Designing a minibinder against a Bradyrhizobium multiubiquitin domain

An isoleucine on a beta strand sits at the heart of this site, a hydrophobic side chain in the company of a valine, histidines and asparagines. The target is a multiubiquitin domain-containing protein from an unclassified Bradyrhizobium, possibly just one domain of it, and the binder is a helical protein of 64 residues. All structures and outcomes here are model predictions, not experimental results.

Target sequence: MTNNDSRGSDHGDHGQQGPGGNEGSGGQGHDDQFTIVVNGRSKKWTKDKISYDELVALSGLPLPEGPNPGFTITYHNGPDHTDGTVVPGQSVKVRNGMIFNVTPTNQS

Starting binder: SRMLELFARYYGEAQSYGPGMEPAFYRFLLRRSGLSFDDFLERASERELRNIFEAFKEAVRRAQ

Predicted starting complex, target first:
Amino acid sequence: MTNNDSRGSDHGDHGQQGPGGNEGSGGQGHDDQFTIVVNGRSKKWTKDKISYDELVALSGLPLPEGPNPGFTITYHNGPDHTDGTVVPGQSVKVRNGMIFNVTPTNQS
Amino acid sequence: SRMLELFARYYGEAQSYGPGMEPAFYRFLLRRSGLSFDDFLERASERELRNIFEAFKEAVRRAQ
């Protein structure tokens, strides 16, 4: 799969580079497909962003018991090589190789 | 990539050593290799990755 990581020229393919107006896709994914890691499992992701709810779904974790069930979501290797969090209702921009941890937050 | 897939498996396996061990392995890898994560995936070998995970497991075992 060496072609994938060296495709800095990207997007010779017709017909999908964003217009130059708002946001060019500067990513290195081909076919707008990313490989991300969620709780130690590689996942393919095709959208530019990923939401809290989508990450919870990818994790496969059940809603925790207790009065305020929820999840803490953190990430490494995000945009500009940053670490961060994803809170309920938030989406974050995806980049290839981004690493997410989804952890229950309402523990007995 | 094959390196990211292999990393993901070790990252997930780190969970078995206790809470917080996945991010701990990630930080350990960065510190041990002296590389950014992107550079590590691009330049390091699978053997180096395995060796780093073995060292991480030993460090965790000694801390317990």
């Amino acid at each position: 799969m060496t072609n994938n990581d060296s495709r800095g020229s990207d997007h010779g393919d017709h017909g999908q580079q964003g217009p130059g107006g708002n946001e060019g896709s500067g990513g290195q994914g081909h076919d707008d497909q990313f490989t991300i890691v969620v709780n130690g499992r590689s996942k393919k992701w095709t959208k530019d962003k990923i939401s809290y709810d989508e990450l919870v779904a990818l994790s496969g974790l059940p809603l925790p018991e207790g009065p305020n069930p929820g999840f803490t979501i953190t990430y490494h290797n995000g945009p500009d090589h940053t670490d961060g969090t994803v809170v309920p209702g938030q989406s974050v921009k995806v980049r290839n190789g981004m690493i997410f941890n989804v952890t229950p937050t309402n523990q007995s | 990539s094959r390196m990211l897939e292999l990393f993901a498996r070790y990252y997930g396996e780190a969970q078995s050593y206790g809470p917080g061990m996945e991010p701990a392995f990630y930080r350990f890898l960065l510190r041990r290799s002296g590389l950014s994560f992107d550079d590590f995936l691009e330049r390091a070998s699978e053997r180096e990755l395995r060796n780093i995970f073995e060292a991480f497991k030993e460090a965790v075992r000694r801390a317990q």

That isoleucine is the target's Ile99, and the starting binder meets it with Phe7 and Tyr11 from helix 1, Tyr26 from helix 2 and Phe37 from helix 3. The binder's Leu4 and Ala8 lie against the target's Val37, while its Asp38 forms a salt bridge with the target's Arg95. Each step makes one or more swaps in the reference, meaning the best design so far, and is judged against it.

Step 1 raises a flag on Phe37Thr: a predicted loss of affinity. In the reference, the binder's Phe37 rests against the target's Asn77 and Ile99. With threonine there, the model cannot place the binder reliably, so there are no new contacts to read. A plausible explanation is that a small side chain bearing a hydroxyl is too polar to cover this patch. The reference keeps its phenylalanine.

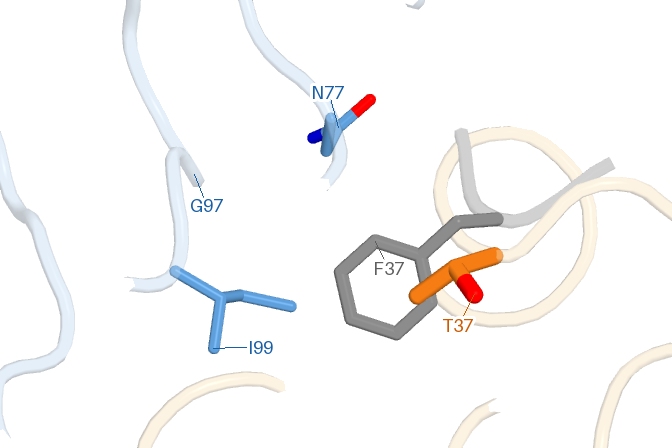
Phe37Thr laid onto the earlier design's pose near the target's Asn77, Gly97 and Ile99, with the old side chain in gray, the new one in orange and target residues in blue. The close-ups each come from a single predicted structure, whose polar contacts are dashed; a bond that most other predictions lack is treated as absent in the text.

For the Gly12Lys variant in step 2, predicted binding stays about the same. The binder's Gly12, on helix 1, only grazes the target's loop residues Asn39 and Gly40, and lysine does no more. The binder's Ala8 gains a contact with the target's Gly40, without evident benefit. The long, charged side chain probably finds room toward solvent, and the swap is not kept.

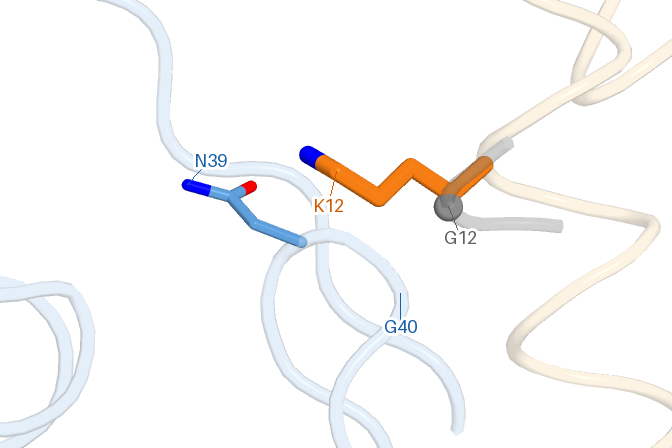
Gly12Lys beside the target's Asn39 and Gly40.

Step 3 brings Arg9Lys, and the prediction is that this variant binds about as well as the reference. Either side chain at this helix 1 position merely brushes the target's Gly40. The swap preserves the positive charge and disturbs no close interaction, so a neutral result makes sense. Arg9 stays.

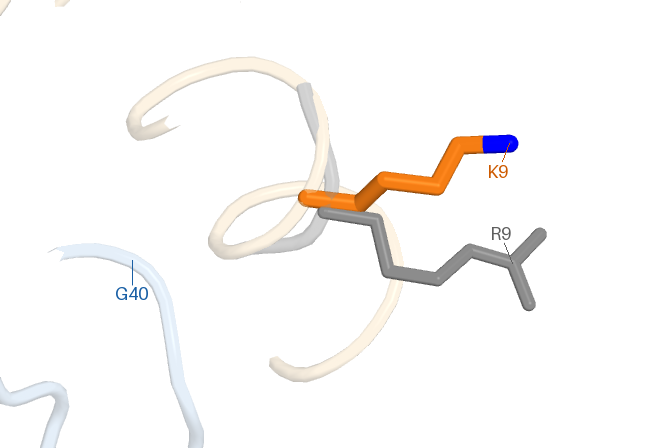
Arg9Lys near the target's Gly40.

If the binder takes Arg9Tyr and Phe37Ser together, as in step 4, its complex is expected to form far less readily. No dependable binding arrangement emerges. Arg9 has only a marginal contact to lose, whereas the binder's Phe37 covers the target's Asn77 and Ile99. Serine, small and polar like the threonine of step 1, is therefore the likelier culprit, although the tyrosine is not tested alone. Both swaps are dropped.

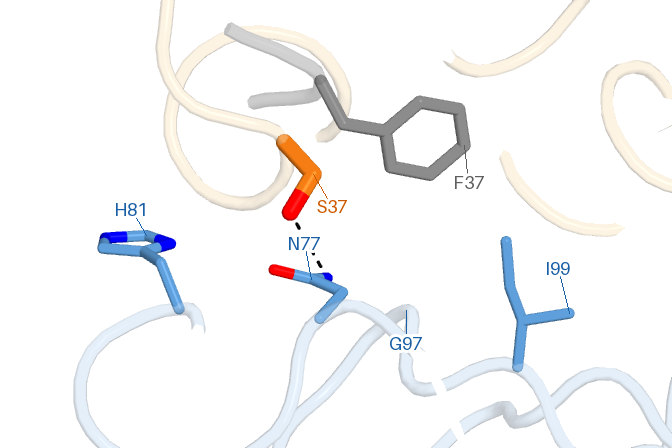
Phe37Ser with the target's Asn77, His81, Gly97 and Ile99.

Under Ala8Phe, in step 5, predicted affinity moves sharply downward. The methyl group of the binder's Ala8 sits directly against the target's Val37, and with a phenyl ring added, the binder's position becomes uncertain. Where a helix lies this close to a strand, a large side chain probably holds the two apart, however well its hydrophobic character suits a valine. Ala8 remains.

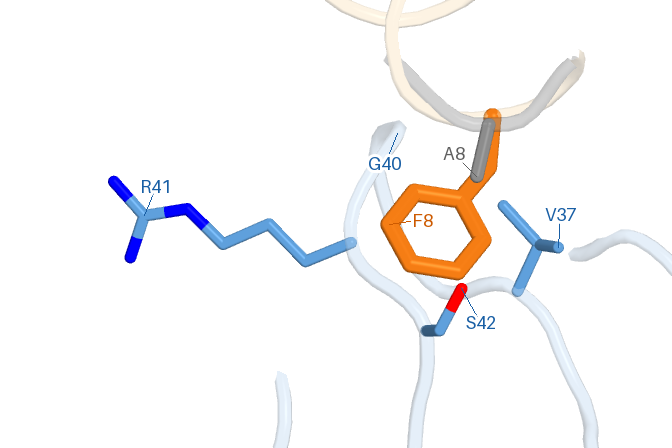
Ala8Phe laid onto the earlier design's pose, with the target's Val37, Gly40, Arg41 and Ser42.

Relative to the reference, Arg9Glu in step 6 seems to leave predicted complex formation unaffected. Glutamate skims the target's Gly40 just as arginine and lysine do. Since even reversing the charge makes little difference, the binder's position 9 appears to have no important electrostatic partner on the target. The reference is unchanged.

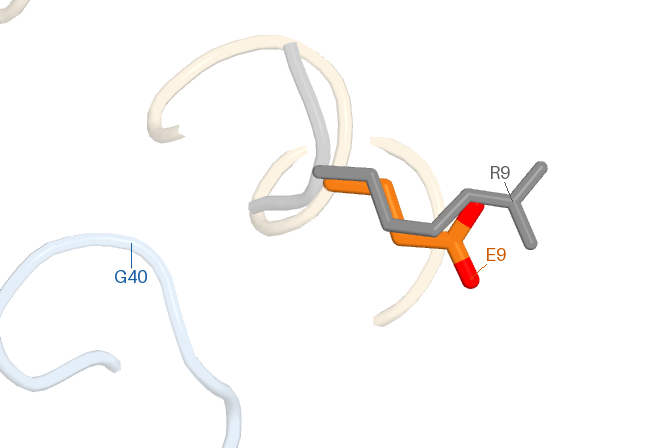
Arg9Glu near the target's Gly40.

Step 7 carries a flag on Ala8Val with Tyr11Gln: a large predicted loss of affinity. In the reference, the binder's Ala8 meets the target's Val37, while its Tyr11 leans on the target's Ile99 and Asn101 and hydrogen bonds to the latter. The variant has no trustworthy placement. Valine adds branched bulk in a seemingly tight spot, and glutamine can hydrogen bond but offers no ring for the isoleucine. Either could be responsible, and neither is kept.

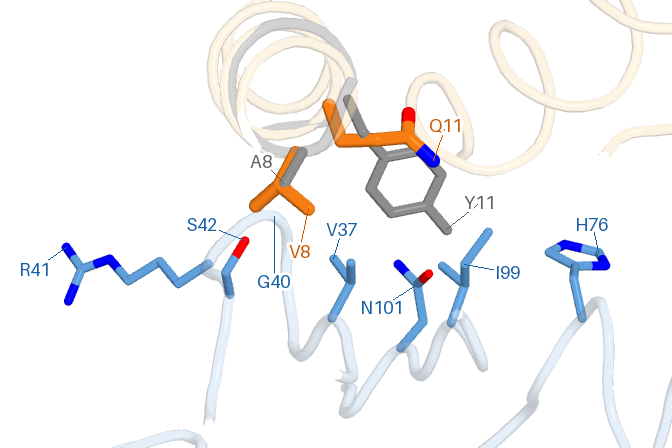
Tyr11Gln and Ala8Val laid onto the earlier design's pose, with the target's Val37, Gly40, Arg41, Ser42, His76, Ile99 and Asn101.

For the variant with Glu22Phe and Pro23Ala, step 8, predicted binding deteriorates greatly. These neighbors on helix 2 begin with only faint contacts, the binder's Glu22 with the target's Asn101 and its Pro23 with the target's His76 and Asn101. After the swaps, the model no longer settles on a bound arrangement. The old contacts do not explain so large a drop. A rigid ring may fit poorly, or losing proline may alter the helix, but the pair cannot be separated and is set aside.

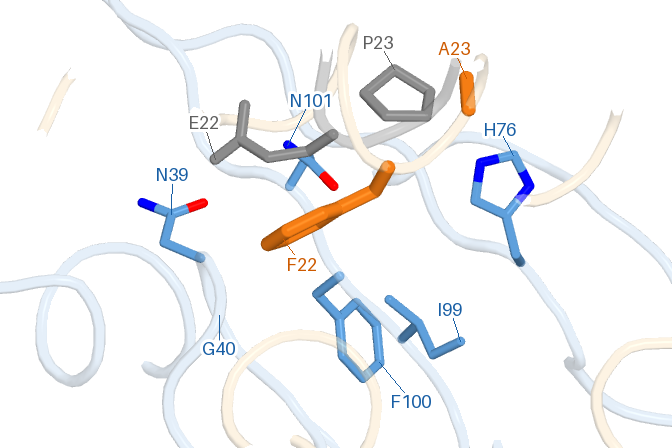
Pro23Ala and Glu22Phe laid onto the earlier design's pose, with the target's Asn39, Gly40, His76, Ile99, Phe100 and Asn101.

With Glu22Asn in step 9, the upshot is a variant predicted to bind about the same. Asparagine keeps the glancing contact that glutamate makes with the target's Asn101. Trading the negative charge for a shorter, neutral, polar group brings nothing new, which suggests that the charge itself matters little. Glu22 stays for now.

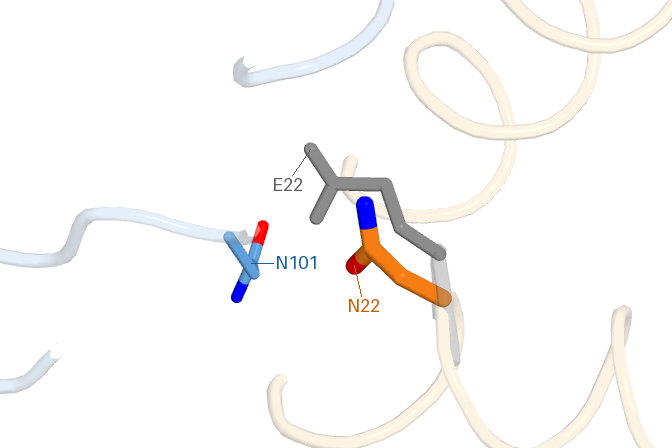
Glu22Asn beside the target's Asn101.

If the binder undergoes Glu22Met, as in step 10, its complex is predicted to form far more readily. Methionine retains the light touch on the target's Asn101 and also reaches its Asn39 and Gly40. These contacts are slight and do not fully account for the size of the gain. Because asparagine removes the charge to no effect, the benefit more likely comes from a long, nonpolar chain that can bend along the loop, as a phenyl ring could not. This variant becomes the reference.

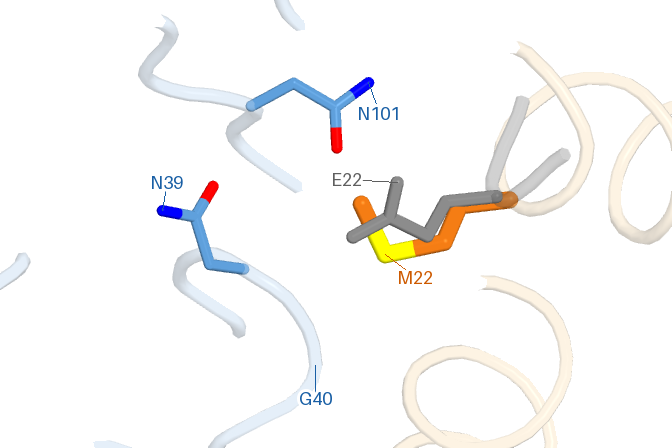
Glu22Met with the target's Asn39, Gly40 and Asn101.

Under Tyr26Arg, in step 11, the modelled affinity falls steeply. The binder's Tyr26 extends from helix 2 to lie against the target's His76 and Ile99, and the arginine variant cannot be positioned with confidence. An aromatic ring suits both a histidine ring and an aliphatic side chain. Arginine probably gives up that fit while bringing a charge next to the isoleucine. Tyr26 is retained.

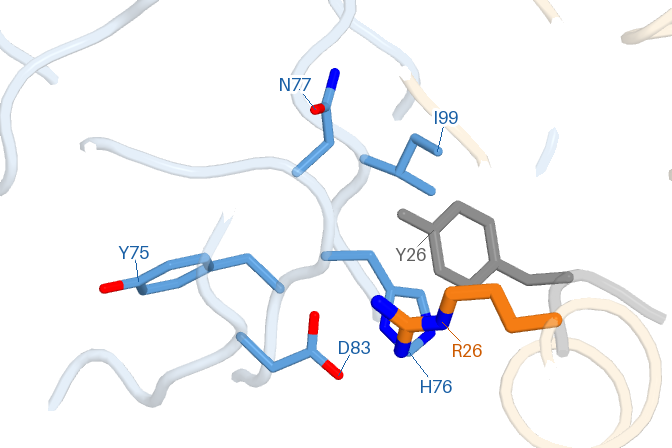
Tyr26Arg laid onto the earlier design's pose, with the target's Tyr75, His76, Asn77, Asp83 and Ile99.

Relative to the reference, Tyr11Ser in step 12 is predicted to strongly disfavor complex formation. The binder's Tyr11 covers the target's Ile99 and hydrogen bonds to its Asn101, whereas serine leaves the binding mode unresolved. Serine has a hydroxyl too, but it is presumably too short to deliver it to the same place, and it lacks the ring. The swap is discarded.

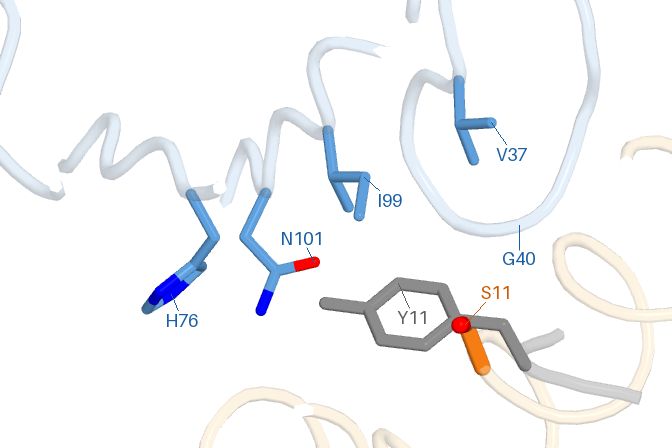
Tyr11Ser with the target's Val37, Gly40, His76, Ile99 and Asn101.

Step 13 puts a flag on Tyr11Arg with Tyr26Lys: predicted affinity is much lower. Both binder tyrosines touch the target's Ile99 in the reference, with Tyr11 also bonding to the target's Asn101 and Tyr26 meeting its His76. The model finds no convincing complex for the variant. The loss cannot be divided between the swaps, but it agrees with steps 11 and 12 in suggesting that these positions need their rings. Both tyrosines stay.

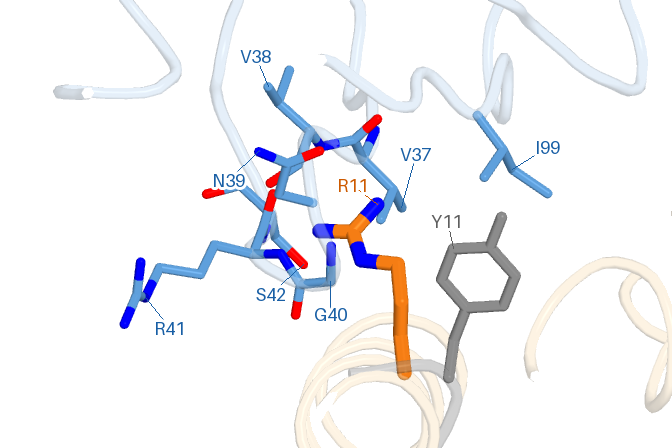
Tyr11Arg laid onto the earlier design's pose, with the target's Val37, Val38, Asn39, Gly40, Arg41, Ser42 and Ile99.

For the variant with Pro23Ser and Phe37Ile, step 14, predicted binding improves greatly. Where the binder's Pro23 hardly reaches the target's His76 and Asn101, serine hydrogen bonds to both. Isoleucine at the binder's position 37 keeps the contact with the target's Asn77 but gives up the one with Ile99. The new hydrogen bonds are an attractive explanation, since a small hydroxyl suits these polar partners, but neither swap is isolated. The result does suggest that position 37 can do without a ring if it stays hydrophobic. Both swaps enter the reference.

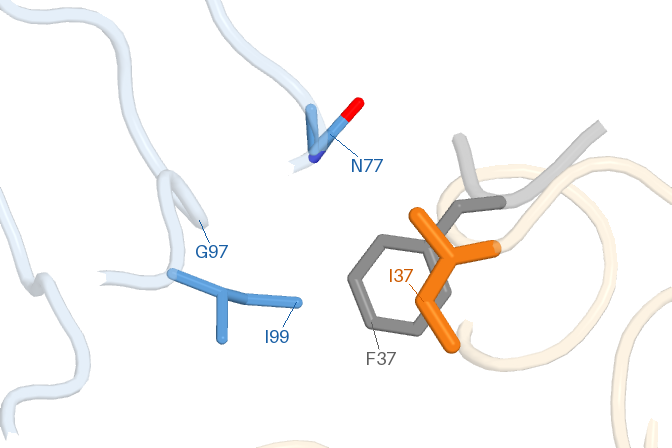
Phe37Ile with the target's Asn77, Gly97 and Ile99.

Step 15 combines Ser16Arg and Ile37Val, and the verdict is a variant predicted to bind better. Neither serine nor arginine at position 16, on helix 1, holds a lasting contact with the target, and the binder's new Val37 rests on the target's Asn77 as isoleucine does. The contacts thus leave the gain unexplained, and neither swap can claim it alone. Valine is nearly the same shape as the threonine of step 1, which hints that polarity was the trouble there, although the surrounding design now differs. Both swaps are carried forward.

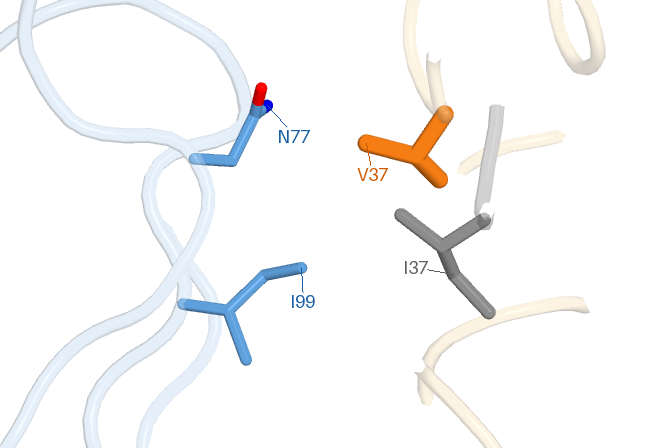
Ile37Val with the target's Asn77 and Ile99.

If the binder takes Ala8Leu, as in step 16, its complex is expected to form much less readily. The binder's Ala8 still nestles against the target's Val37 in the reference, and leucine yields no reliable docking. Leucine is hydrophobic and at home in a helix, so size is the probable fault. That reading also fits phenylalanine and the paired valine tried here earlier. Alanine stays.

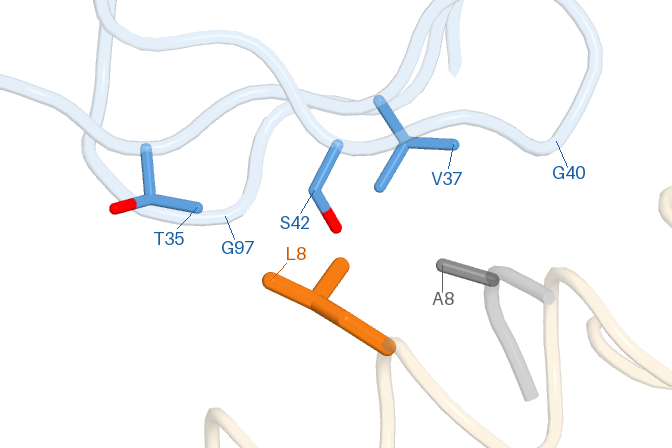
Ala8Leu with the target's Thr35, Val37, Gly40, Ser42 and Gly97.

Under Tyr11Phe with Arg27Lys, in step 17, computed affinity drops a long way. Phenylalanine still lies against the target's Ile99 but loses the tyrosine's contact with His76 and its hydrogen bond to Asn101. On helix 2, lysine loses the arginine's faint touch on the target's His76. Elsewhere, the hydrogen bonds from the binder's Ser23 to the target's Asn101 and from its Asp38 to the target's Asn77 disappear, while its Ala8 gains a contact with the target's Ser42. The missing tyrosine hydroxyl plausibly unsettles a wider polar network, though the lysine may share the blame. Neither swap is kept.

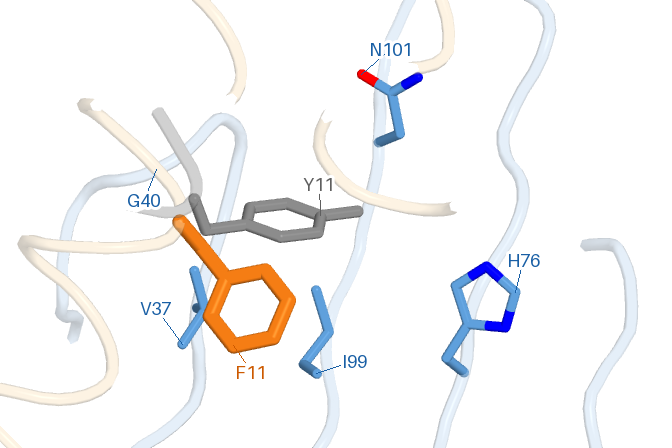
Tyr11Phe with the target's Val37, Gly40, His76, Ile99 and Asn101.

The best design overall is the reference from step 15. It differs from the start by Ser16Arg, Glu22Met, Pro23Ser and Phe37Val, is predicted to bind far better, and has a confidently modelled interface.

Final binder: SRMLELFARYYGEAQRYGPGMMSAFYRFLLRRSGLSVDDFLERASERELRNIFEAFKEAVRRAQ

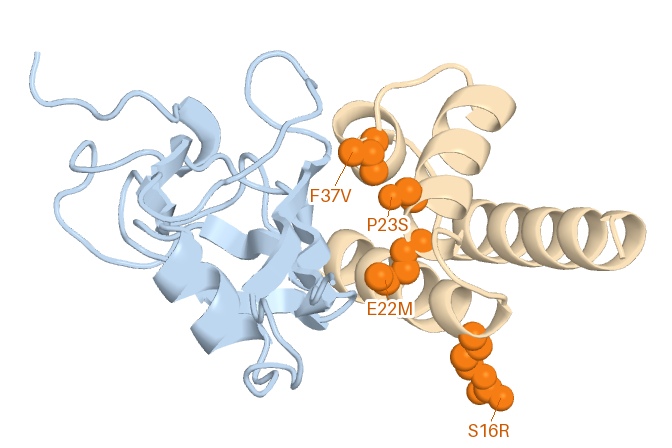
The whole final complex, with the target in pale blue, the binder in pale orange and the side chains that differ from the start as orange spheres.

The predictions favor a binder that surrounds the target's Ile99 with aromatic rings, supplied here by Phe7, Tyr11 and Tyr26. Tyrosine appears especially suited to position 11, where the ring meets the target's Ile99 and His76 and the hydroxyl reaches its Asn101. Against the target's Val37, they favor a residue as small as alanine at binder position 8. At the margins, they favor a flexible, nonpolar methionine at 22 against the target's Asn39 and, on the evidence of paired swaps, a serine at 23 bonding to the target's His76 and Asn101 and a compact hydrophobic residue at 37 against its Asn77.

The final model also places the binder's Leu4 on the target's Thr35, Val37 and Gly97, its Glu5 in a hydrogen bond with Ser42, and its Ser36 against His81. The binder's Asp38 bonds to the target's Asn77, touches His81 and pairs with Arg95. Like Phe7, these residues are never varied, so their importance is inferred from the structure alone. Binder positions 9 and 12 accept the charged residues tried, with no predicted gain. The predictions argue against added bulk at position 8, small polar residues at 37, and polar or charged replacements for the tyrosines at 11 and 26.